Designing a minibinder for a MaoC-like domain protein

A surface that mixes oily and charged groups poses a chemical problem: a binder must cover the former without stranding the latter away from water. The site here, on a MaoC-like domain-containing protein from Bacillaceae, spreads that mixture across helices, strand and loop. Every structure and binding outcome below is a prediction drawn from a modeled interface, and none is measured.

Target sequence: MCVRISRTLTITEEKIKQYAFLSGDFNQIHLDQKEAERYKFKEPIAHGMLTMGLTLEIASSFTEKGMRISTYEMQFIKPIFQNDLIYIVAKKKKQDYGSIYLEITGRKQNELVVRGELALERLSSIHFNNATKESGM

Starting minibinder, 76 residues: VLRFRRARVEIEAEDDGPPLADAIVLRVDGRLVVFARSFDAPQTVRVTVRDDDDDDDDEEVTAPLPANTVRIFAAQ

Modelled complex:
Amino acid sequence: MCVRISRTLTITEEKIKQYAFLSGDFNQIHLDQKEAERYKFKEPIAHGMLTMGLTLEIASSFTEKGMRISTYEMQFIKPIFQNDLIYIVAKKKKQDYGSIYLEITGRKQNELVVRGELALERLSSIHFNNATKESGM
Amino acid sequence: VLRFRRARVEIEAEDDGPPLADAIVLRVDGRLVVFARSFDAPQTVRVTVRDDDDDDDDEEVTAPLPANTVRIFAAQ
């Protein structure tokens, strides 16, 4: 059983546009250079929800048949710009009979940009979860 | 901090076998976006999202997934 997995992730402009179209989240801070600059970012930033979704592939290395996502929480520490190369590390923190708990970190040039906690549980169904979008706090 | 909890999502395999995939469903401005993740085998799954406040439609997405893959789908 793996204790730690690392992967690279690039959130391309194509993925950002695809997510905007699919989600309906066309906030221009993600799509327009001038709007990003108005908020003092050098480039458009990736949607937080897109970042969370794309990190799920790493979790598949820890899942067993019948494991489902129970909770997923992510802290957005620094902005991720389009085409940034992010090194994602998923580390198993704890496992008991019905649950696996993972810590997920993402780094850009050795600076921490995201940190998340993912719980997987043995469940027969998957529940929809309402996420609070946007951090900035 | 962005926090996600699963609620009111059902996954069924197209072939009526056990589901070999998982999904996160996110609502943004009334629109549903499904991030579906397959395990170590390919499978097409149906992801059903139920809305307690609107019983006219359950929203459903058919998600063909290669093994070990995350794909993004829009629910209509």

Each variant is made from the best design so far and compared with it. Residues belong to the binder unless marked as the target's.

1. Problem: How would L26->H, R37->M and F39->A change the interaction with the target? Solution: They are predicted to strengthen it greatly. The starting design has no reliable placement on the target, but this variant does. H26 hydrogen-bonds to target Y19 and rests against target M49. On the next strand, M37 lies along target L56, A59 and S60, while loop residue A39 meets target E64. Methionine may suit that uncharged patch better than arginine, though the edits share the credit. All three carry forward.

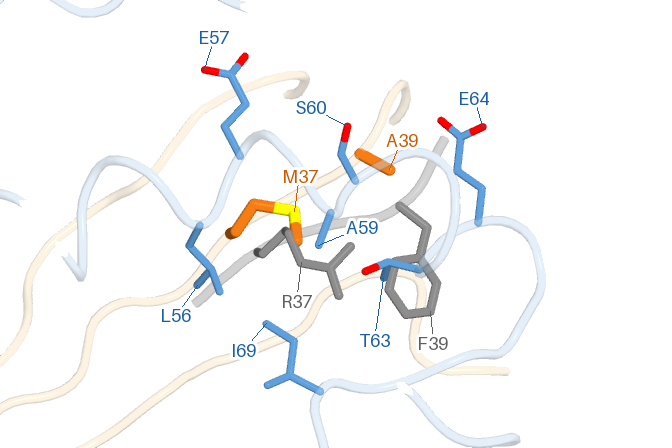
R37->M and F39->A near target L56, S60 and E64, with old side chains gray, new ones orange and target residues blue. These views use one predicted model apiece and draw its polar contacts as dashes; the text follows the consensus of the predictions, so the two can differ.

2. Problem: If only variants that improve binding are worth making, does A21->P with H26->V and V28->I qualify? Solution: It doesn't; predicted binding falls sharply, and no dependable pose remains. Valine cannot make H26's hydrogen bond to target Y19. Proline may distort the strand where A21's backbone bonds to target R68, and isoleucine adds bulk beside target S23. Any of these could be responsible.

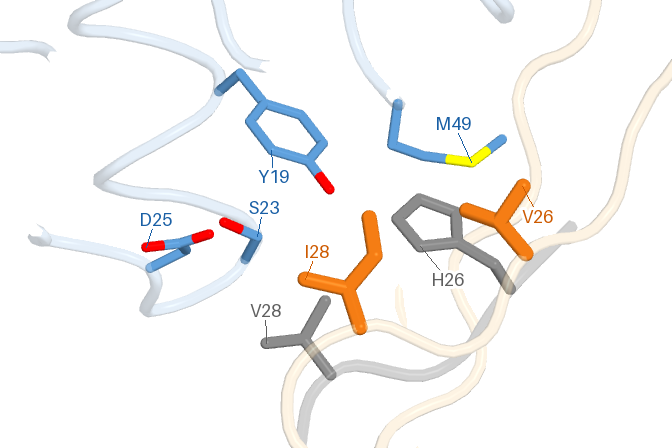
V28->I and H26->V laid onto the earlier pose, near target Y19, S23 and M49.

3. Problem: Could R6->I, E12->N and F35->M weaken the interaction? Solution: Yes, they are expected to weaken it severely, leaving the binder's placement uncertain. F35 normally sits among target Y19, M49, L50 and G53, a largely nonpolar patch that a flat ring may fill better than flexible methionine. Isoleucine also lacks R6's means of hydrogen-bonding to the backbone of target I69. E12 has no lasting contact to lose.

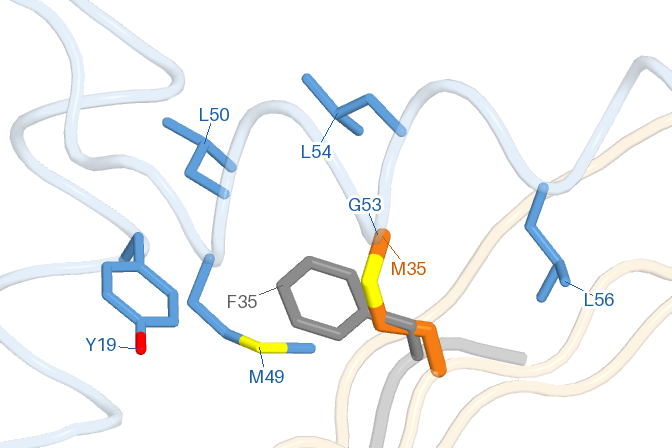
F35->M laid onto the earlier pose, among target Y19, M49, L50 and G53.

4. Problem: Which direction does affinity move with V1->S, L2->M and F35->M? Solution: Steeply downward, by prediction, with no convincing pose. The F35 ring is again removed, now along with V1, which touches target Q75, and L2, which nestles against target G48, M49 and F76. Branched leucine may help hold its own backbone paired with target M74, but its role cannot be separated from the others.

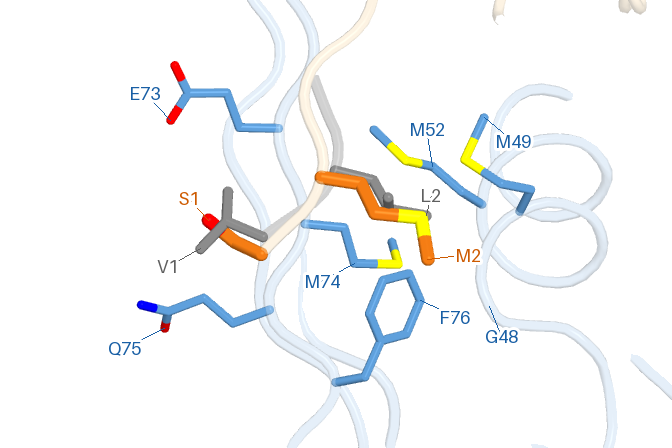
L2->M and V1->S near target G48, M49, Q75 and F76.

5. Problem: Could A23->I, F35->Y, D40->N and I72->L boost binding? Solution: No, modeled binding drops heavily and the pose becomes unreliable. Tyrosine keeps F35's ring but may push a hydroxyl into nonpolar surroundings. The other edits reshape I72 against target Y19 and L22, enlarge A23 near target L56, and neutralize D40 beside target E64. Any relief of charge repulsion there fails to rescue the variant.

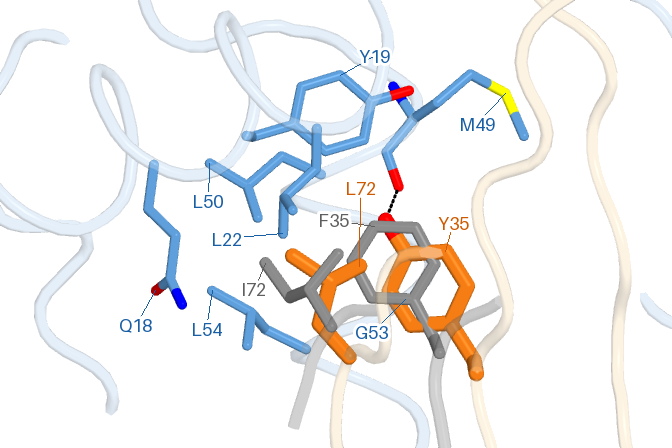
F35->Y and I72->L near target Y19, L22, M49 and L50.

6. Problem: A quick check on L2->Y, F4->Q and F73->Y: gain, loss or wash? Solution: A large predicted loss, with no settled placement. L2 and F4 pair their backbones with target M74 and Y72, and F4 also leans on target I69. A bulkier residue at 2 and a polar one at 4 could undermine the packing that supports this strand pairing. F73 only grazes target L22.

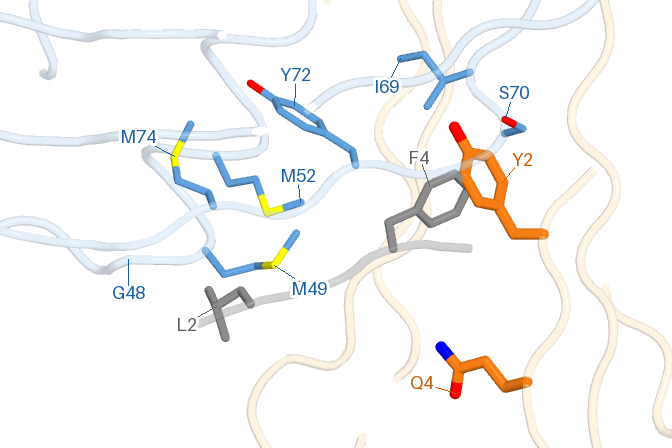
L2->Y and F4->Q laid onto the earlier pose, near target M49, I69 and Y72.

7. Problem: How would E12->D and R31->Q change the interaction? Solution: They would weaken it greatly, according to the model. Q31 still touches target S23 but loses arginine's hydrogen bonds to the backbone of target F21 and L22, perhaps because it is shorter. I72 also leaves target Y19, and new packing elsewhere does not compensate. Position 12 has no steady contact in either form, making R31->Q the likelier cause.

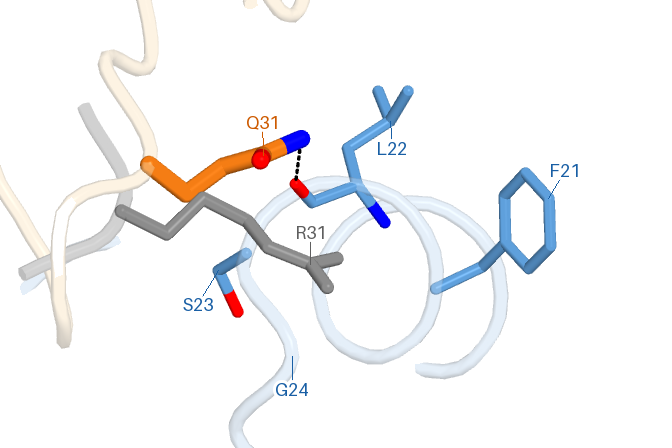
R31->Q beside target F21, L22 and S23.

8. Problem: Do D40->Q and F73->Q qualify as an improvement? Solution: They don't; computed binding goes far down, and the model cannot place the binder reliably. D40 has a backbone hydrogen bond to target E64, which glutamine could in principle keep without the repelling charge. F73 merely brushes target L22. These contacts do not explain so large a loss.

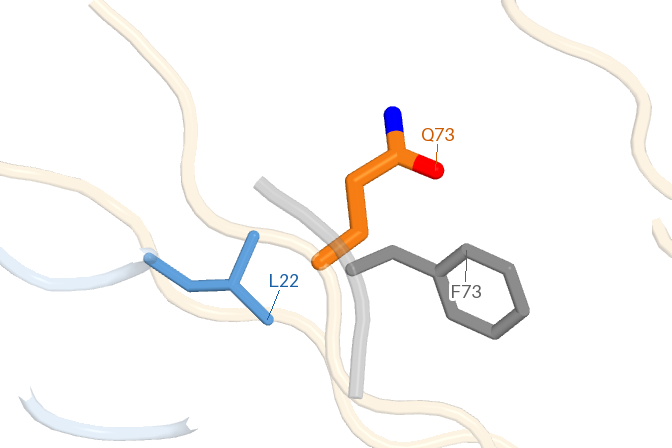
F73->Q laid onto the earlier pose, beside target L22.

9. Problem: Could R3->S and A74->Y weaken the interaction? Solution: Yes, the predicted weakening is large, and no trustworthy pose survives. Serine cannot reproduce R3's salt bridge with target E73, while tyrosine may be too big for the spot where A74 meets target L22. Either edit, or both, could be the cause.

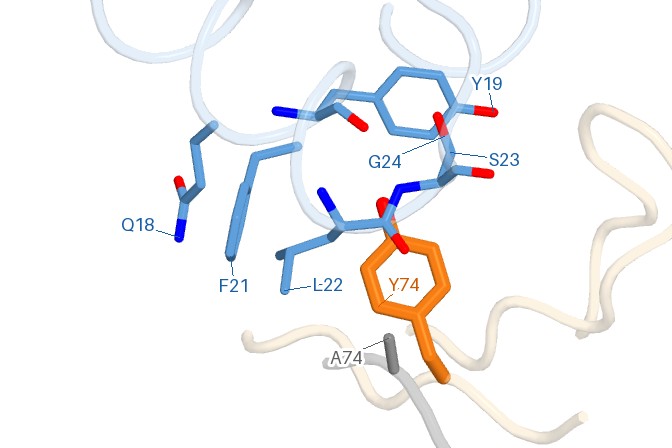
A74->Y laid onto the earlier pose, near target Q18, Y19 and L22.

10. Problem: Which way does affinity move with F4->Y and A21->Q? Solution: Far downward in the model, leaving the pose unresolved. Tyrosine adds a hydroxyl where F4 fits against target I69 and Y72, and burying it without a partner would be costly. Glutamine may also crowd the place where A21's backbone bonds to target R68.

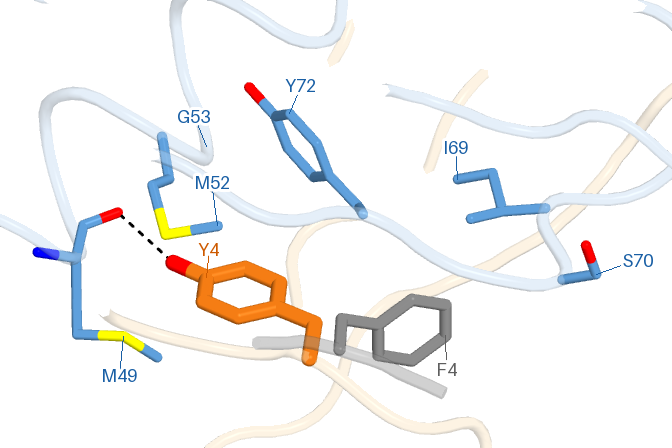
F4->Y near target M52, I69 and Y72.

11. Problem: Could A7->D, V28->A, D29->N and D40->G boost binding? Solution: Yes, they are predicted to boost it. D29 has no steady contact, whereas N29 hydrogen-bonds to the backbone of target S23 and G24, plausibly because an amide can donate bonds that a carboxylate cannot. A28 keeps touching target S23. G40 gives up a backbone bond to target E64 but removes the like charge beside it. D7 stays uninvolved. No edit is isolated, and all four carry forward.

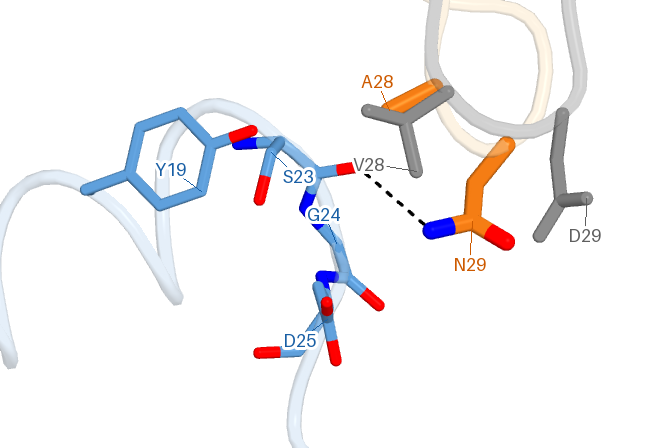
V28->A and D29->N beside target S23, G24 and D25.

12. Problem: V1->A, R6->M and A74->L: gain, loss or wash? Solution: A predicted loss. M6 keeps the backbone pairing with target S70 but trades arginine's hydrogen bond to the target I69 backbone for simple packing, which may be a poor exchange. A1 and L74 keep their partners, target Q75 and L22. Elsewhere, L2 and F4 lose some packing, and V9 replaces A21 in bonding to target R68.

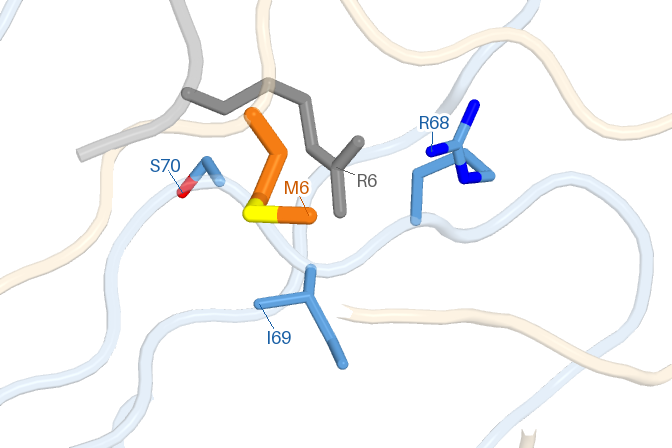
R6->M beside target R68, I69 and S70.

13. Problem: How would P19->L and R71->S change the interaction? Solution: They are expected to strengthen it. P19 hardly reaches target R68, while L19 lies against it and hydrogen-bonds to it through the backbone. Removing proline's ring may let this loop settle closer. Position 71 makes no lasting contact before or after, so L19 is the likelier contributor, though untested alone. Both edits carry forward.

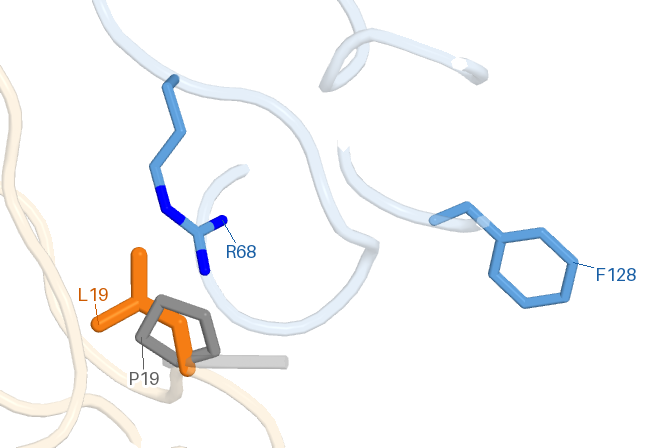
P19->L near target R68 and F128.

14. Problem: On a budget reserved for better binders, does A23->L with A28->L, R31->Q and V70->R qualify? Solution: It doesn't; predicted binding goes down sharply. R70 gains a salt bridge with target E57 but gives up valine's contact with target L54. Q31 again loses the bonds to the backbone of target F21 and L22, and R6 loses its bond to target I69. L28 additionally reaches target D25, while L23 still only skims target L56. The lost contacts appear to outweigh the new ones.

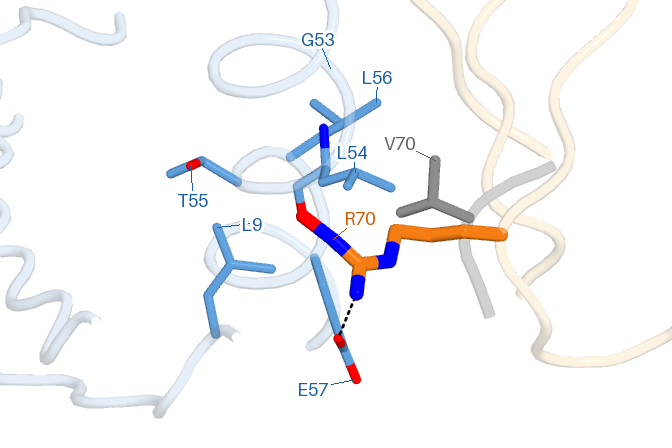
V70->R near target L54 and E57.

15. Problem: Could D52->P and V61->I weaken the interaction? Solution: Unlikely; modeled binding stays similar. Neither loop position 52 nor strand position 61 engages the target steadily, before or after, which probably explains why even proline is tolerated. The best design so far stays unchanged.

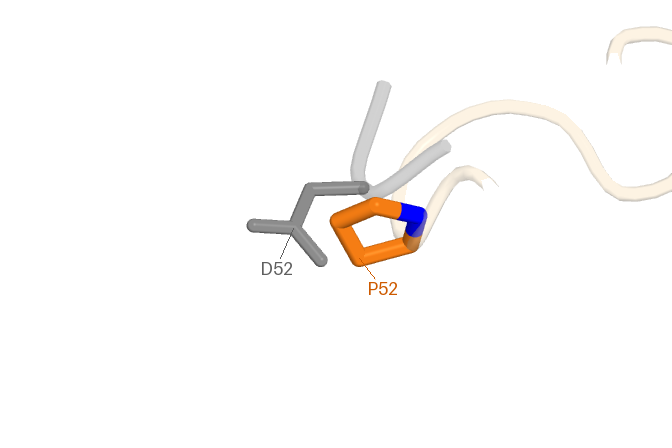
D52->P, with no target residue close enough to draw.

16. Problem: Which direction does affinity move with R6->Q, L19->Q, L20->D and A74->V? Solution: Downward, by prediction. Q6, like M6, keeps the pairing with target S70 but loses the bond to the target I69 backbone, suggesting that polarity alone cannot replace arginine. Q19 leaves target R68 for target L123. D20 brings a negative charge into faint contact with target E64, and V74 still meets target L22.

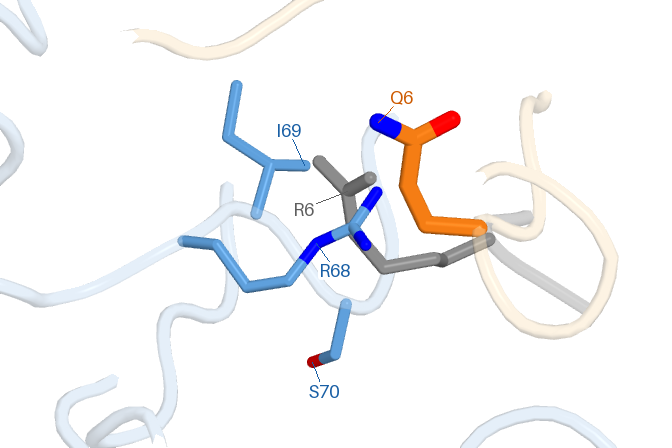
R6->Q beside target R68, I69 and S70.

17. Problem: Could A23->V and A75->K boost binding? Solution: No, binding is predicted to stay about level. V23, like alanine, only grazes target L56, and position 75 has no steady partner. I24 and M37 pick up contact with target L56, and I24 with target Y72, without evident benefit. Neither edit is kept.

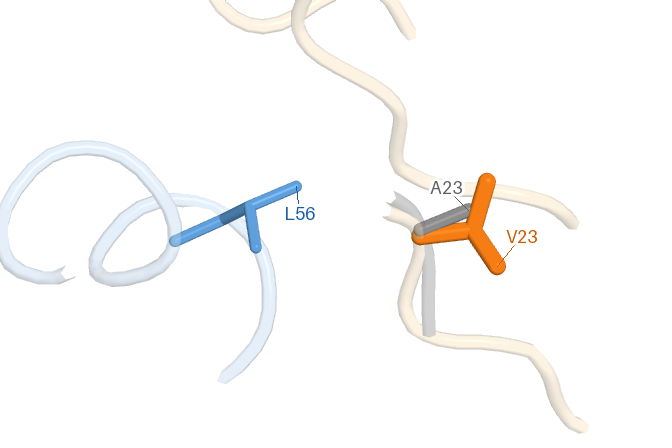
A23->V beside target L56.

The best design overall is variant 13, which has a confidently modeled interface and is predicted to bind far better than the start. It carries A7->D, P19->L, L26->H, V28->A, D29->N, R37->M, F39->A, D40->G and R71->S.

Final sequence: VLRFRRDRVEIEAEDDGPLLADAIVHRANGRLVVFAMSAGAPQTVRVTVRDDDDDDDDEEVTAPLPANTVSIFAAQ

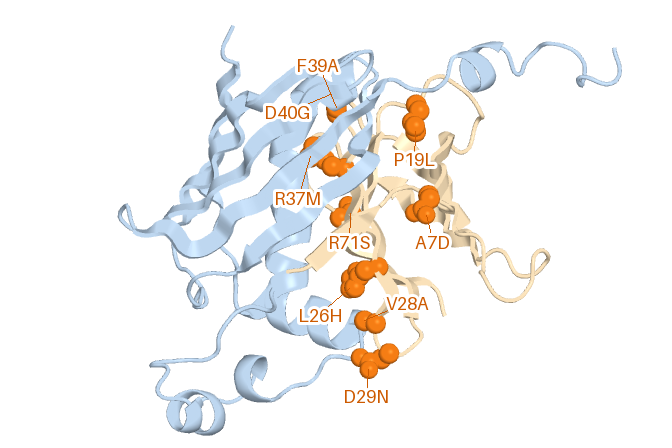
The final complex, with the target pale blue, the binder pale orange and side chains that differ from the start as orange spheres.

What does this target want? The predictions favor a binder strand paired with the target backbone at S70, Y72 and M74, supported by nonpolar L2 and F4 and by R3's salt bridge to target E73. Against the target helices they favor an unmodified phenyl ring at 35, a hydrogen-bonding histidine at 26, methionine at 37 and a small residue at 39. They also favor donors that reach the target backbone, namely arginine at 6 and 31 and asparagine at 29, along with leucine at 19 beside target R68 and glycine at 40 beside target E64.

The predictions disfavor shortening those arginines, adding hydroxyls to F4 or F35, replacing L2, A21 or F73, and enlarging A74. Because every variant combines edits, these preferences are inferences, firmest where repeated losses coincide with the same missing contact, as at positions 6 and 31.